# Side-chain substitutions in a nanobody against a VapC family toxin

A binder at this site must cover hydrophobic side chains that lie beside charged and polar groups, which are costly to bury without partners. The mostly helical surface belongs to a VapC family toxin of a type II toxin-antitoxin system from unclassified Spirochaetota.

Target sequence, possibly a single domain: MKALDTNIIIRFLVNDDRKQGEAVKTLFIKAERRGESFFISNTVLLETIYVLDSVYEYDRQEILNALELMSMMKILVFENPVVVHDLIRSGRKSTVELEDLLVGLIAREHGCETTITFDKKAAASKLFEMLR

Starting nanobody: EVQLVESGGGLVQAGGSLRLSCAASGFTDGQSVRYWYRQAPGKEREWVAAIPSDGSTSYADSVKGRFTISRDNSKNTVYLQMNSLKPEDTAVYYCNVLYLDEGFHLYTYWGQGTQVTVSS

A model of the two together, with the target as the first chain:
């Protein structure tokens, strides 16, 4: 099993480069035919959210829709599928930044009670607590 | 190319019901998620409900228990049954699709919206 770097995911989702976009689609078609899959790490997932927001100016709903579709693709294997599912559900109900939700959800999946932060906006979620 | 056409909006009294429809054309076989969103004047667009191609459903907390999303694949149409309507449900309702064809071409389309007005 091979892993995907962030730029592969971005070319797939945004399709802003015709040649690279076609190469990624060909890669995915071959993997589907062979019953193979690609690994997506939490680091790549976080970077993907950041790039979509900051570079491509996707709104929250567009990012969540993209993540939801990716979670249905059998050729993609996420490091923590439960975390991805929880991110989508929490992201639709909350105004906390998606990157912050992901950070807190990963920590909770590893058995942390909370994630300590100085960020007042993140601490609106019970995943976090303020350090005073 | 995908076209989405909403219908079924209108004026209704609080406590009443409406059924919205979103007819789609131009789909091929693939993976999709069909969505309803709404936008009230002066507010940001809000997610309301989703129905992926596997038929599972999800809802915003504000509409859970009152709204039901469903699909009729033979008509390529998604519905939003809205019961126990409240003035706070007043908005333009949009259908949206994120669609992945068998060639991994990713498409996103929005309908033009249909107005729902709930009077007190």
């Amino acid at each position: 099993m091979k892993a995907l770097d962030t730029n592969i995911i971005i070319r797939f989702l945004v399709n802003d480069d015709r040649k690279q976009g076609e190469a990624v689609k060909t890669l995915f078609i071959k993997a589907e035919r062979r019953g193979e899959s690609f690994f997506i790490s939490n680091t790549v997932l976080l970077e993907t959210i950041y790039v979509l927001d900051s570079v491509y100016e996707y709104d929250r709903q567009e990012i969540l829709n993209a993540l939801e579709l990716m979670s249905m693709m059998k050729i993609l294997v996420f490091e923590n599928p439960v975390v991805v599912h929880d991110l989508i559900r929490s992201g639709r109900k909350s105004t906390v930044e998606l990157e912050d939700l992901l950070v807190g959800l990963i920590a909770r999946e590893h058995g942390c009670e909370t994630t300590i932060t100085f960020d007042k906006k993140a601490a609106a979620s019970k995943l976090f607590e303020m350090l005073r | 190319e995908v076209q989405l056409v909403e219908s079924g909006g209108g004026l209704v009294q609080a406590g009443g019901s409406l059924r919205l429809s979103c007819a789609a054309s131009g789909f091929t076989d693939g993976q999709s998620v069909r969505y309803w969103y709404r936008q009230a004047p002066g507010k940001e667009r809000e997610w309301v409900a989703a129905i992926p191609s596997d038929g599972s459903t999800s809802y915003a907390d504000s509409v859970k228990g009152r709204f039901t999303i469903s699909r009729d694949n033979s008509k390529n149409t998604v519905y939003l049954q809205m019961n126990s309507l409240k003035p706070e449900d007043t908005a333009v309702y949009y259908c949206n699709v994120l669609y992945l064809d068998e060639g991994f071409h990713l498409y996103t389309y929005w309908g033009q919206g249909t107005q729902v007005t709930v009077s007190s």

Numbering is sequential along each chain, not an antibody scheme. All structures and binding outcomes are computational estimates, and none has been measured. Each candidate is compared with its parent, the best design so far.

## Val31 and Arg35

With valine in place of Gln31 and arginine in place of Tyr35, both in CDR1, predicted binding is reduced. Val31 contacts target Leu69 and Met72 but lacks glutamine's hydrogen bond to the Met72 backbone. Arg35 loses tyrosine's hydrogen bonds to target Asn65 and Glu68 and forms no compensating salt bridge. The starting design remains the parent.

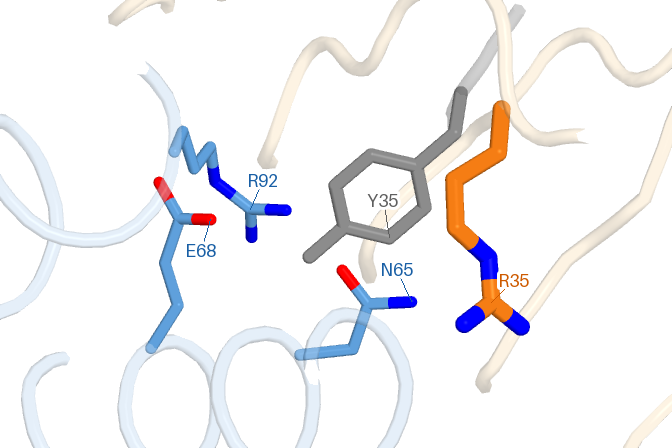
Arginine (orange) in place of Tyr35 (gray), with target Asn65, Glu68 and Arg92 (blue). Each close-up shows one of several predicted models, with close polar atoms joined by dashes; the text goes by what most predictions agree on, which may be fewer bonds.

## Leu31 and Trp35

Leucine in place of Gln31 and tryptophan in place of Tyr35 improve predicted binding, and both are carried forward. The original hydrogen bonds again disappear, but Leu31 lies against target Met72 and Met73, and Trp35 against target Asn65. Added nonpolar burial may outweigh the loss.

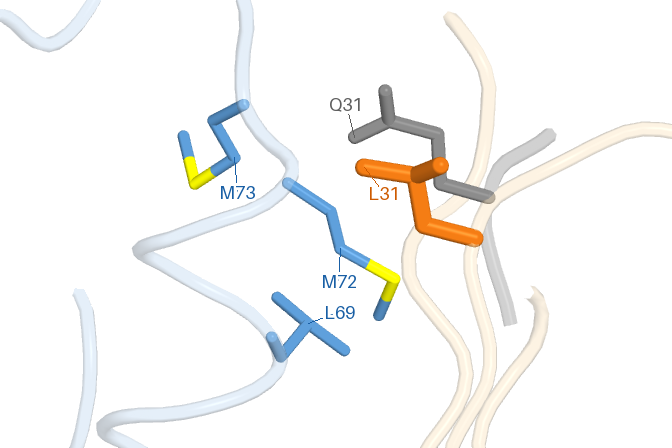
Leucine in place of Gln31, with target Leu69, Met72 and Met73.

## Asp33 and Phe59

Aspartate in place of Val33 and phenylalanine in place of Tyr59 greatly reduce predicted binding. In CDR1, valine's packing against target Asn65, Glu68 and Leu69 gives way to a negative charge beside Glu68, a likely repulsion. Position 59, in CDR2, loses only a marginal contact with target Arg92.

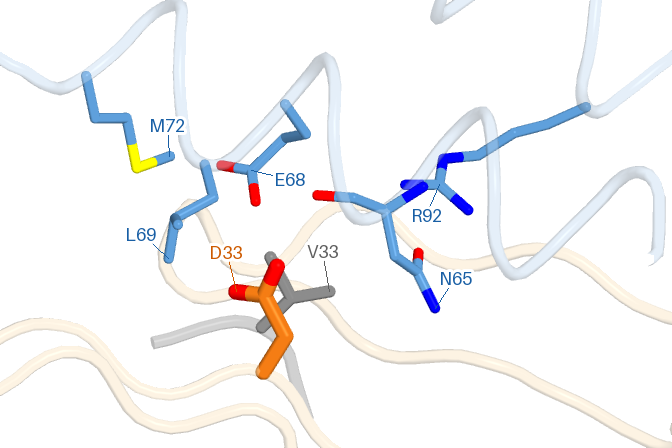
Aspartate in place of Val33, with target Asn65, Glu68 and Leu69.

## Tyr35 and Trp104

This candidate has tyrosine in place of Trp35 and tryptophan in place of Phe104, and predicted binding is reduced. Tyr35 regains its hydrogen bonds. In CDR3, Trp104 keeps phenylalanine's contacts, adds target Phe12 and Lys25, and hydrogen-bonds to target Glu32. These gains do not explain the decline.

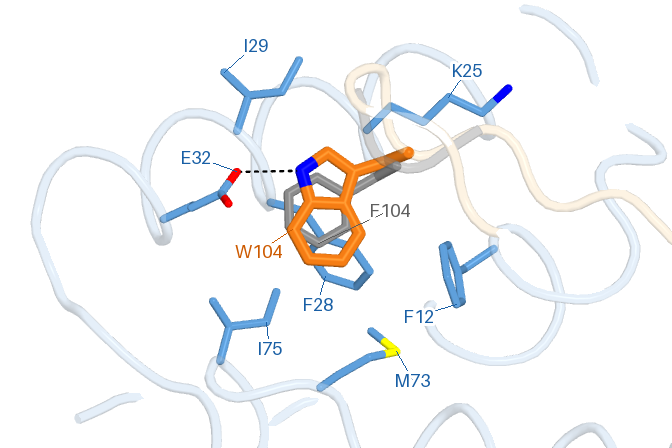
Tryptophan in place of Phe104, with target Phe12, Lys25, Phe28 and Glu32.

## Lys52 and Trp104

Pairing lysine in place of Pro52 with tryptophan in place of Phe104 reduces predicted binding. Lys52, in CDR2, adds a salt bridge to target Glu68, which proline only touches, and Trp104 repeats its broader contacts. Tryptophan's presence in both declines suggests a poorer fit, although it is never tested alone.

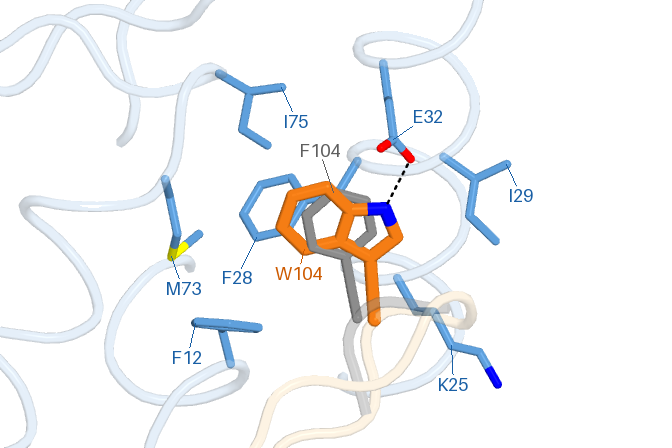
Tryptophan in place of Phe104, with target Ile29, Glu32, Met73 and Ile75.

## Tyr31 and Ala103

Tyrosine in place of Leu31 and alanine in place of Gly103 leave predicted binding essentially unchanged. Tyr31 covers the same target methionines as leucine, and Ala103, like glycine, only grazes target Lys25 and Ile29. The parent is retained.

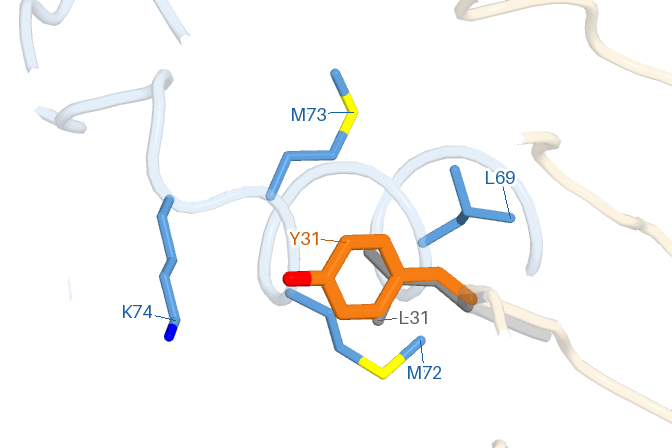
Tyrosine in place of Leu31, with target Met72 and Met73.

## Ile33 and Tyr35

With isoleucine in place of Val33 and tyrosine in place of Trp35, predicted binding is improved, giving a new parent. Ile33 trades target Asn65 for Met72 while keeping Glu68 and Leu69. Tyr35 hydrogen-bonds to target Asn65 and Glu68, and framework Tyr37 regains its own bond to Asn65. Since Tyr35 is the original residue, the cumulative gain over the start belongs to Leu31 and Ile33 together.

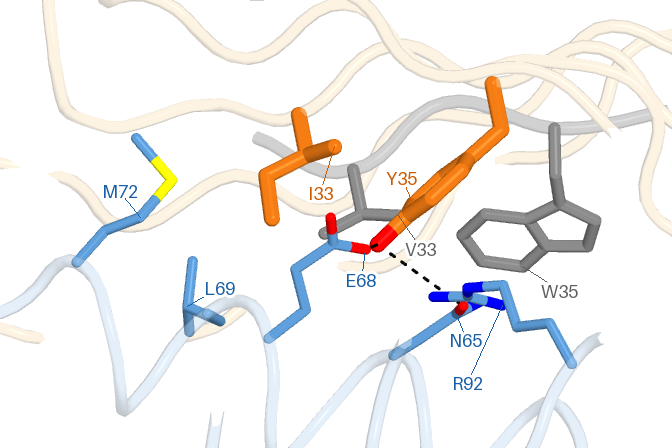
Isoleucine in place of Val33 and tyrosine in place of Trp35, with target Asn65, Glu68 and Met72.

## His100, Ser103 and Asn106

CDR3 takes histidine in place of Leu100, serine in place of Gly103 and asparagine in place of Leu106, and predicted binding is sharply reduced. His100 loses target Phe12 and Met73. Asn106 gives up target Leu13 and Leu69 for contact with Phe12 and a hydrogen bond to its backbone, while Ser103 stays peripheral. Polar side chains probably cover this hydrophobic patch poorly.

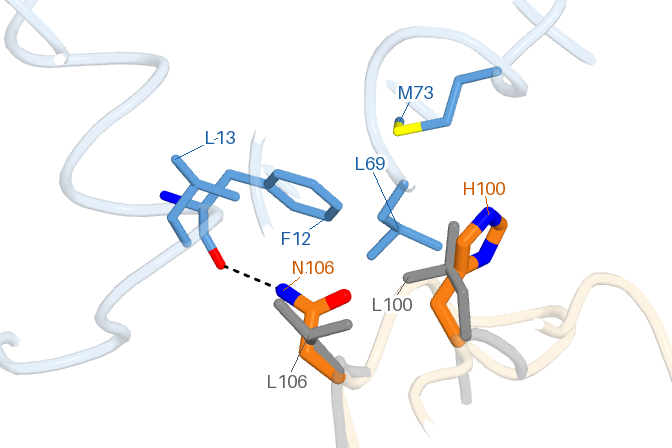
Histidine in place of Leu100 and asparagine in place of Leu106, with target Phe12, Leu13, Leu69 and Met73.

## Leu33 and Tyr98

Leucine in place of Ile33, together with tyrosine in place of Leu98, reduces predicted binding. The differently branched Leu33 no longer reaches target Met72, and Tyr98 in CDR3 keeps target Asn65 but loses Leu69. Either loss of hydrophobic packing could contribute.

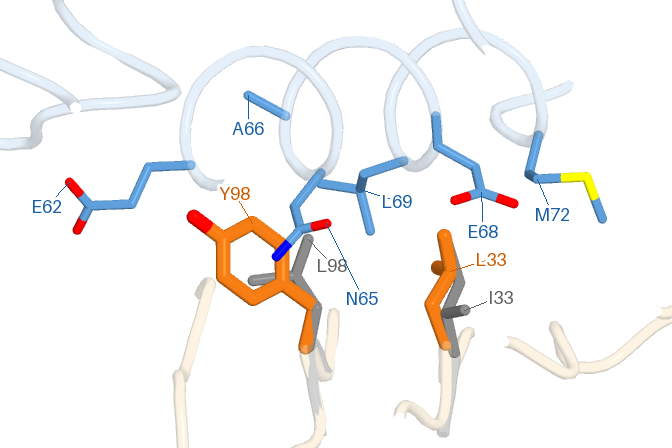
Leucine in place of Ile33 and tyrosine in place of Leu98, with target Asn65, Leu69 and Met72.

## Leu103 and Leu104

With leucine in place of both Gly103 and Phe104, predicted binding is greatly reduced. Phenylalanine spans target Lys25, Phe28, Ile29, Glu32, Met73 and Ile75, whereas Leu104 reaches only Phe28 and Ile29. Leu103 adds no firm contact. The missing ring is the likelier cause, though replacing glycine may also strain the loop.

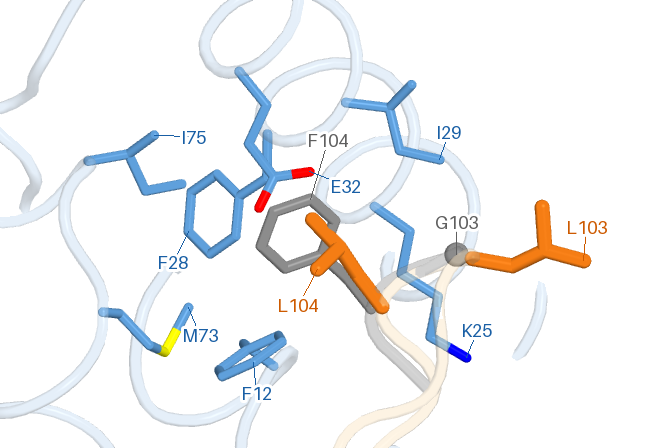
Leucine in place of Gly103 and Phe104, with target Phe28, Ile29, Met73 and Ile75.

## Arg35 and His102

Arginine in place of Tyr35 and histidine in place of Glu102 strongly reduce predicted binding. Position 102 only brushes target Ile29 and Glu32 in either form. Arg35 again forfeits the hydrogen bonds to target Asn65 and Glu68, and binder Tyr37 again loses its hold on target Gln61 and Asn65, suggesting that arginine disrupts this polar network.

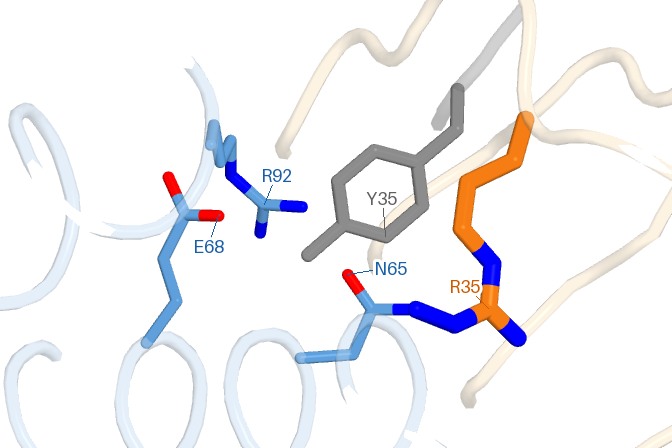
Arginine in place of Tyr35, with target Asn65, Glu68 and Arg92.

## Glu54 and Trp106

For glutamate in place of Asp54 and tryptophan in place of Leu106, predicted binding is reduced. Glu54 remains at the edge of the interface. Trp106 keeps target Leu13 and Leu69 and adds hydrogen bonds to the target backbone at Phe12 and Leu13. However, binder Leu98 loses target Leu69, so the bulky indole may disturb nearby packing.

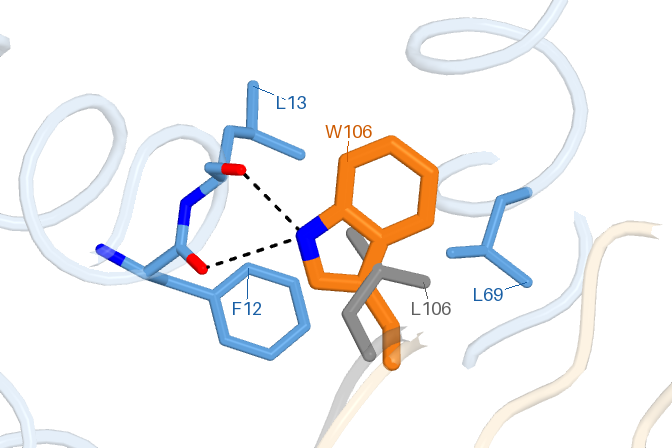
Tryptophan in place of Leu106, with target Phe12, Leu13 and Leu69.

## Tyr31, Leu53 and Gln98

Combining tyrosine in place of Leu31, leucine in place of Ser53 and glutamine in place of Leu98 greatly reduces predicted binding. Tyr31 retains only target Met72, and Gln98 only target Leu69. Leu53 meets target Met72 and hydrogen-bonds through its backbone to target Glu68, which loses its bond to binder Tyr35. Because Tyr31 is tolerated in an earlier parent, the other substitutions or their combination seem more likely responsible.

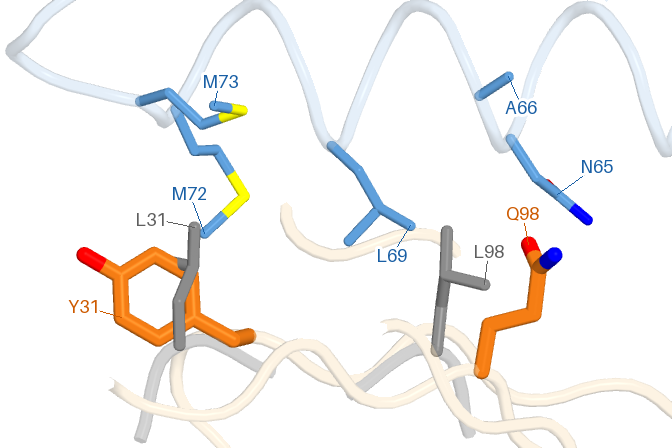
Tyrosine in place of Leu31 and glutamine in place of Leu98, with target Asn65, Leu69, Met72 and Met73.

## Lys52, Phe99 and Ser105

With lysine in place of Pro52, phenylalanine in place of Tyr99 and serine in place of His105, predicted binding is improved, and all three are kept. Lys52 preserves proline's contact with target Met72 and adds a salt bridge to Glu68. Ser105 hydrogen-bonds to target Lys25, which histidine merely rests against. Position 99 has no stable target contact either way, so the new polar pairings are plausible, though unseparated, sources of the gain.

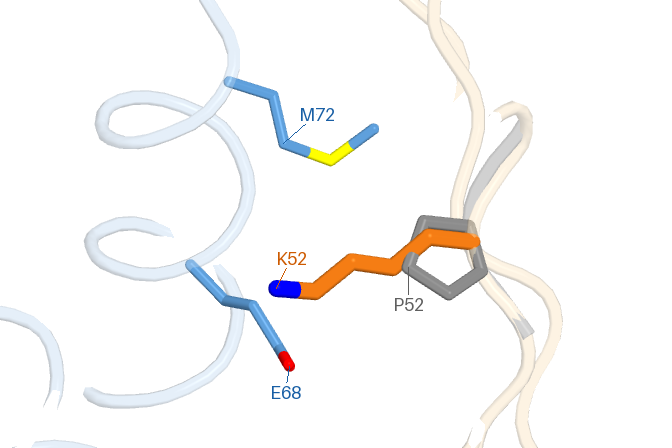
Lysine in place of Pro52, with target Glu68 and Met72.

## Phe35, Trp98 and Ala103

Phenylalanine in place of Tyr35, tryptophan in place of Leu98 and alanine in place of Gly103 leave predicted binding about the same, and the parent stands. Phe35 loses the hydroxyl's bonds to target Asn65, Glu68 and Arg92 but still touches Asn65. Trp98 exchanges target Leu69 for Glu62 and Ala66, and Ala103 stays marginal. The effects may be small or may cancel.

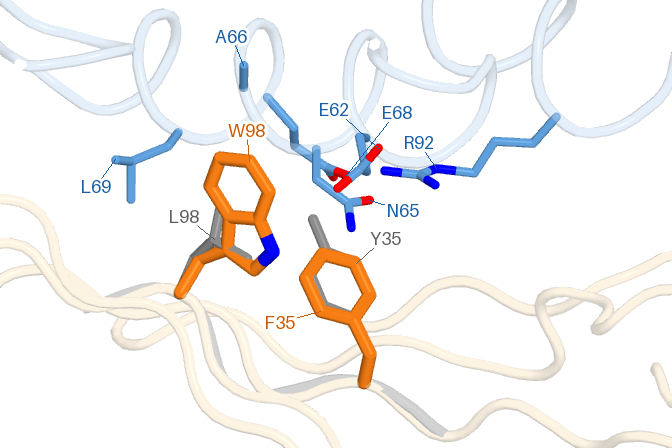
Phenylalanine in place of Tyr35 and tryptophan in place of Leu98, with target Glu62, Asn65, Ala66 and Glu68.

## Ile100 and Tyr106

Given isoleucine in place of Leu100 and tyrosine in place of Leu106, predicted binding is effectively unchanged, and neither is adopted. Both preserve the leucines' contacts, with Ile100 adding target Leu69 and Tyr106 adding target Phe12. The parent may already cover this patch adequately.

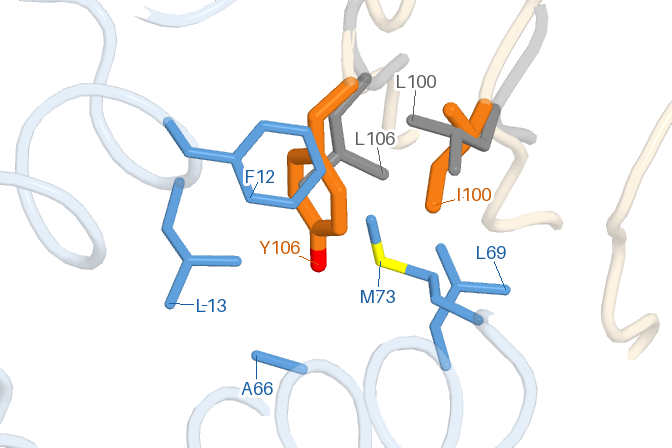
Isoleucine in place of Leu100 and tyrosine in place of Leu106, with target Phe12, Leu13, Leu69 and Met73.

## The final design and the target's preferences

The best design carries Leu31, Ile33, Lys52, Phe99 and Ser105. Its predicted binding is greatly improved over the start, and its interface is modelled with confidence.

Final sequence: EVQLVESGGGLVQAGGSLRLSCAASGFTDGLSIRYWYRQAPGKEREWVAAIKSDGSTSYADSVKGRFTISRDNSKNTVYLQMNSLKPEDTAVYYCNVLFLDEGFSLYTYWGQGTQVTVSS

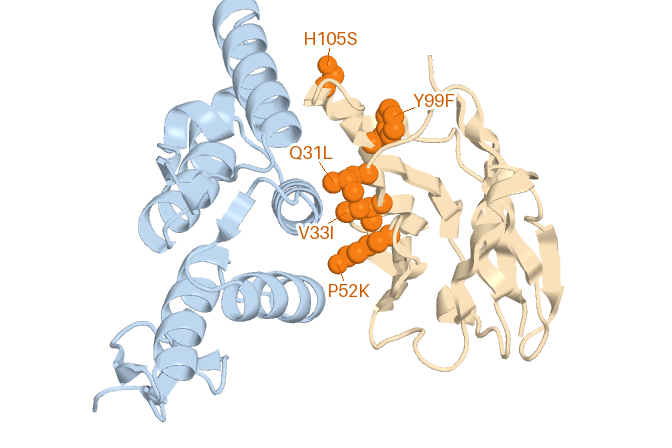
The final complex, with the target pale blue, the binder pale orange and side chains that differ from the start as orange spheres.

Because substitutions come in groups, preferences at single positions are inferences. The predictions favor hydrophobic coverage of target Leu69, Met72 and Met73 by binder Leu31, Ile33 and Leu98, extended to target Phe12 and Leu13 by leucine or isoleucine at 100 and leucine or tyrosine at 106. They favor phenylalanine at 104, among target Phe28, Ile29 and Ile75, and an aromatic ring at 35 against target Asn65. Binder Tyr37, Lys52, Asp61 and Ser105 supply polar partners for target Asn65, Glu68, Lys93 and Lys25, respectively.

The predictions disfavor an acid at 33, arginine at 35, histidine at 100 with asparagine at 106, leucine at 104, and tryptophan at 104 or 106, even where that larger ring adds contacts.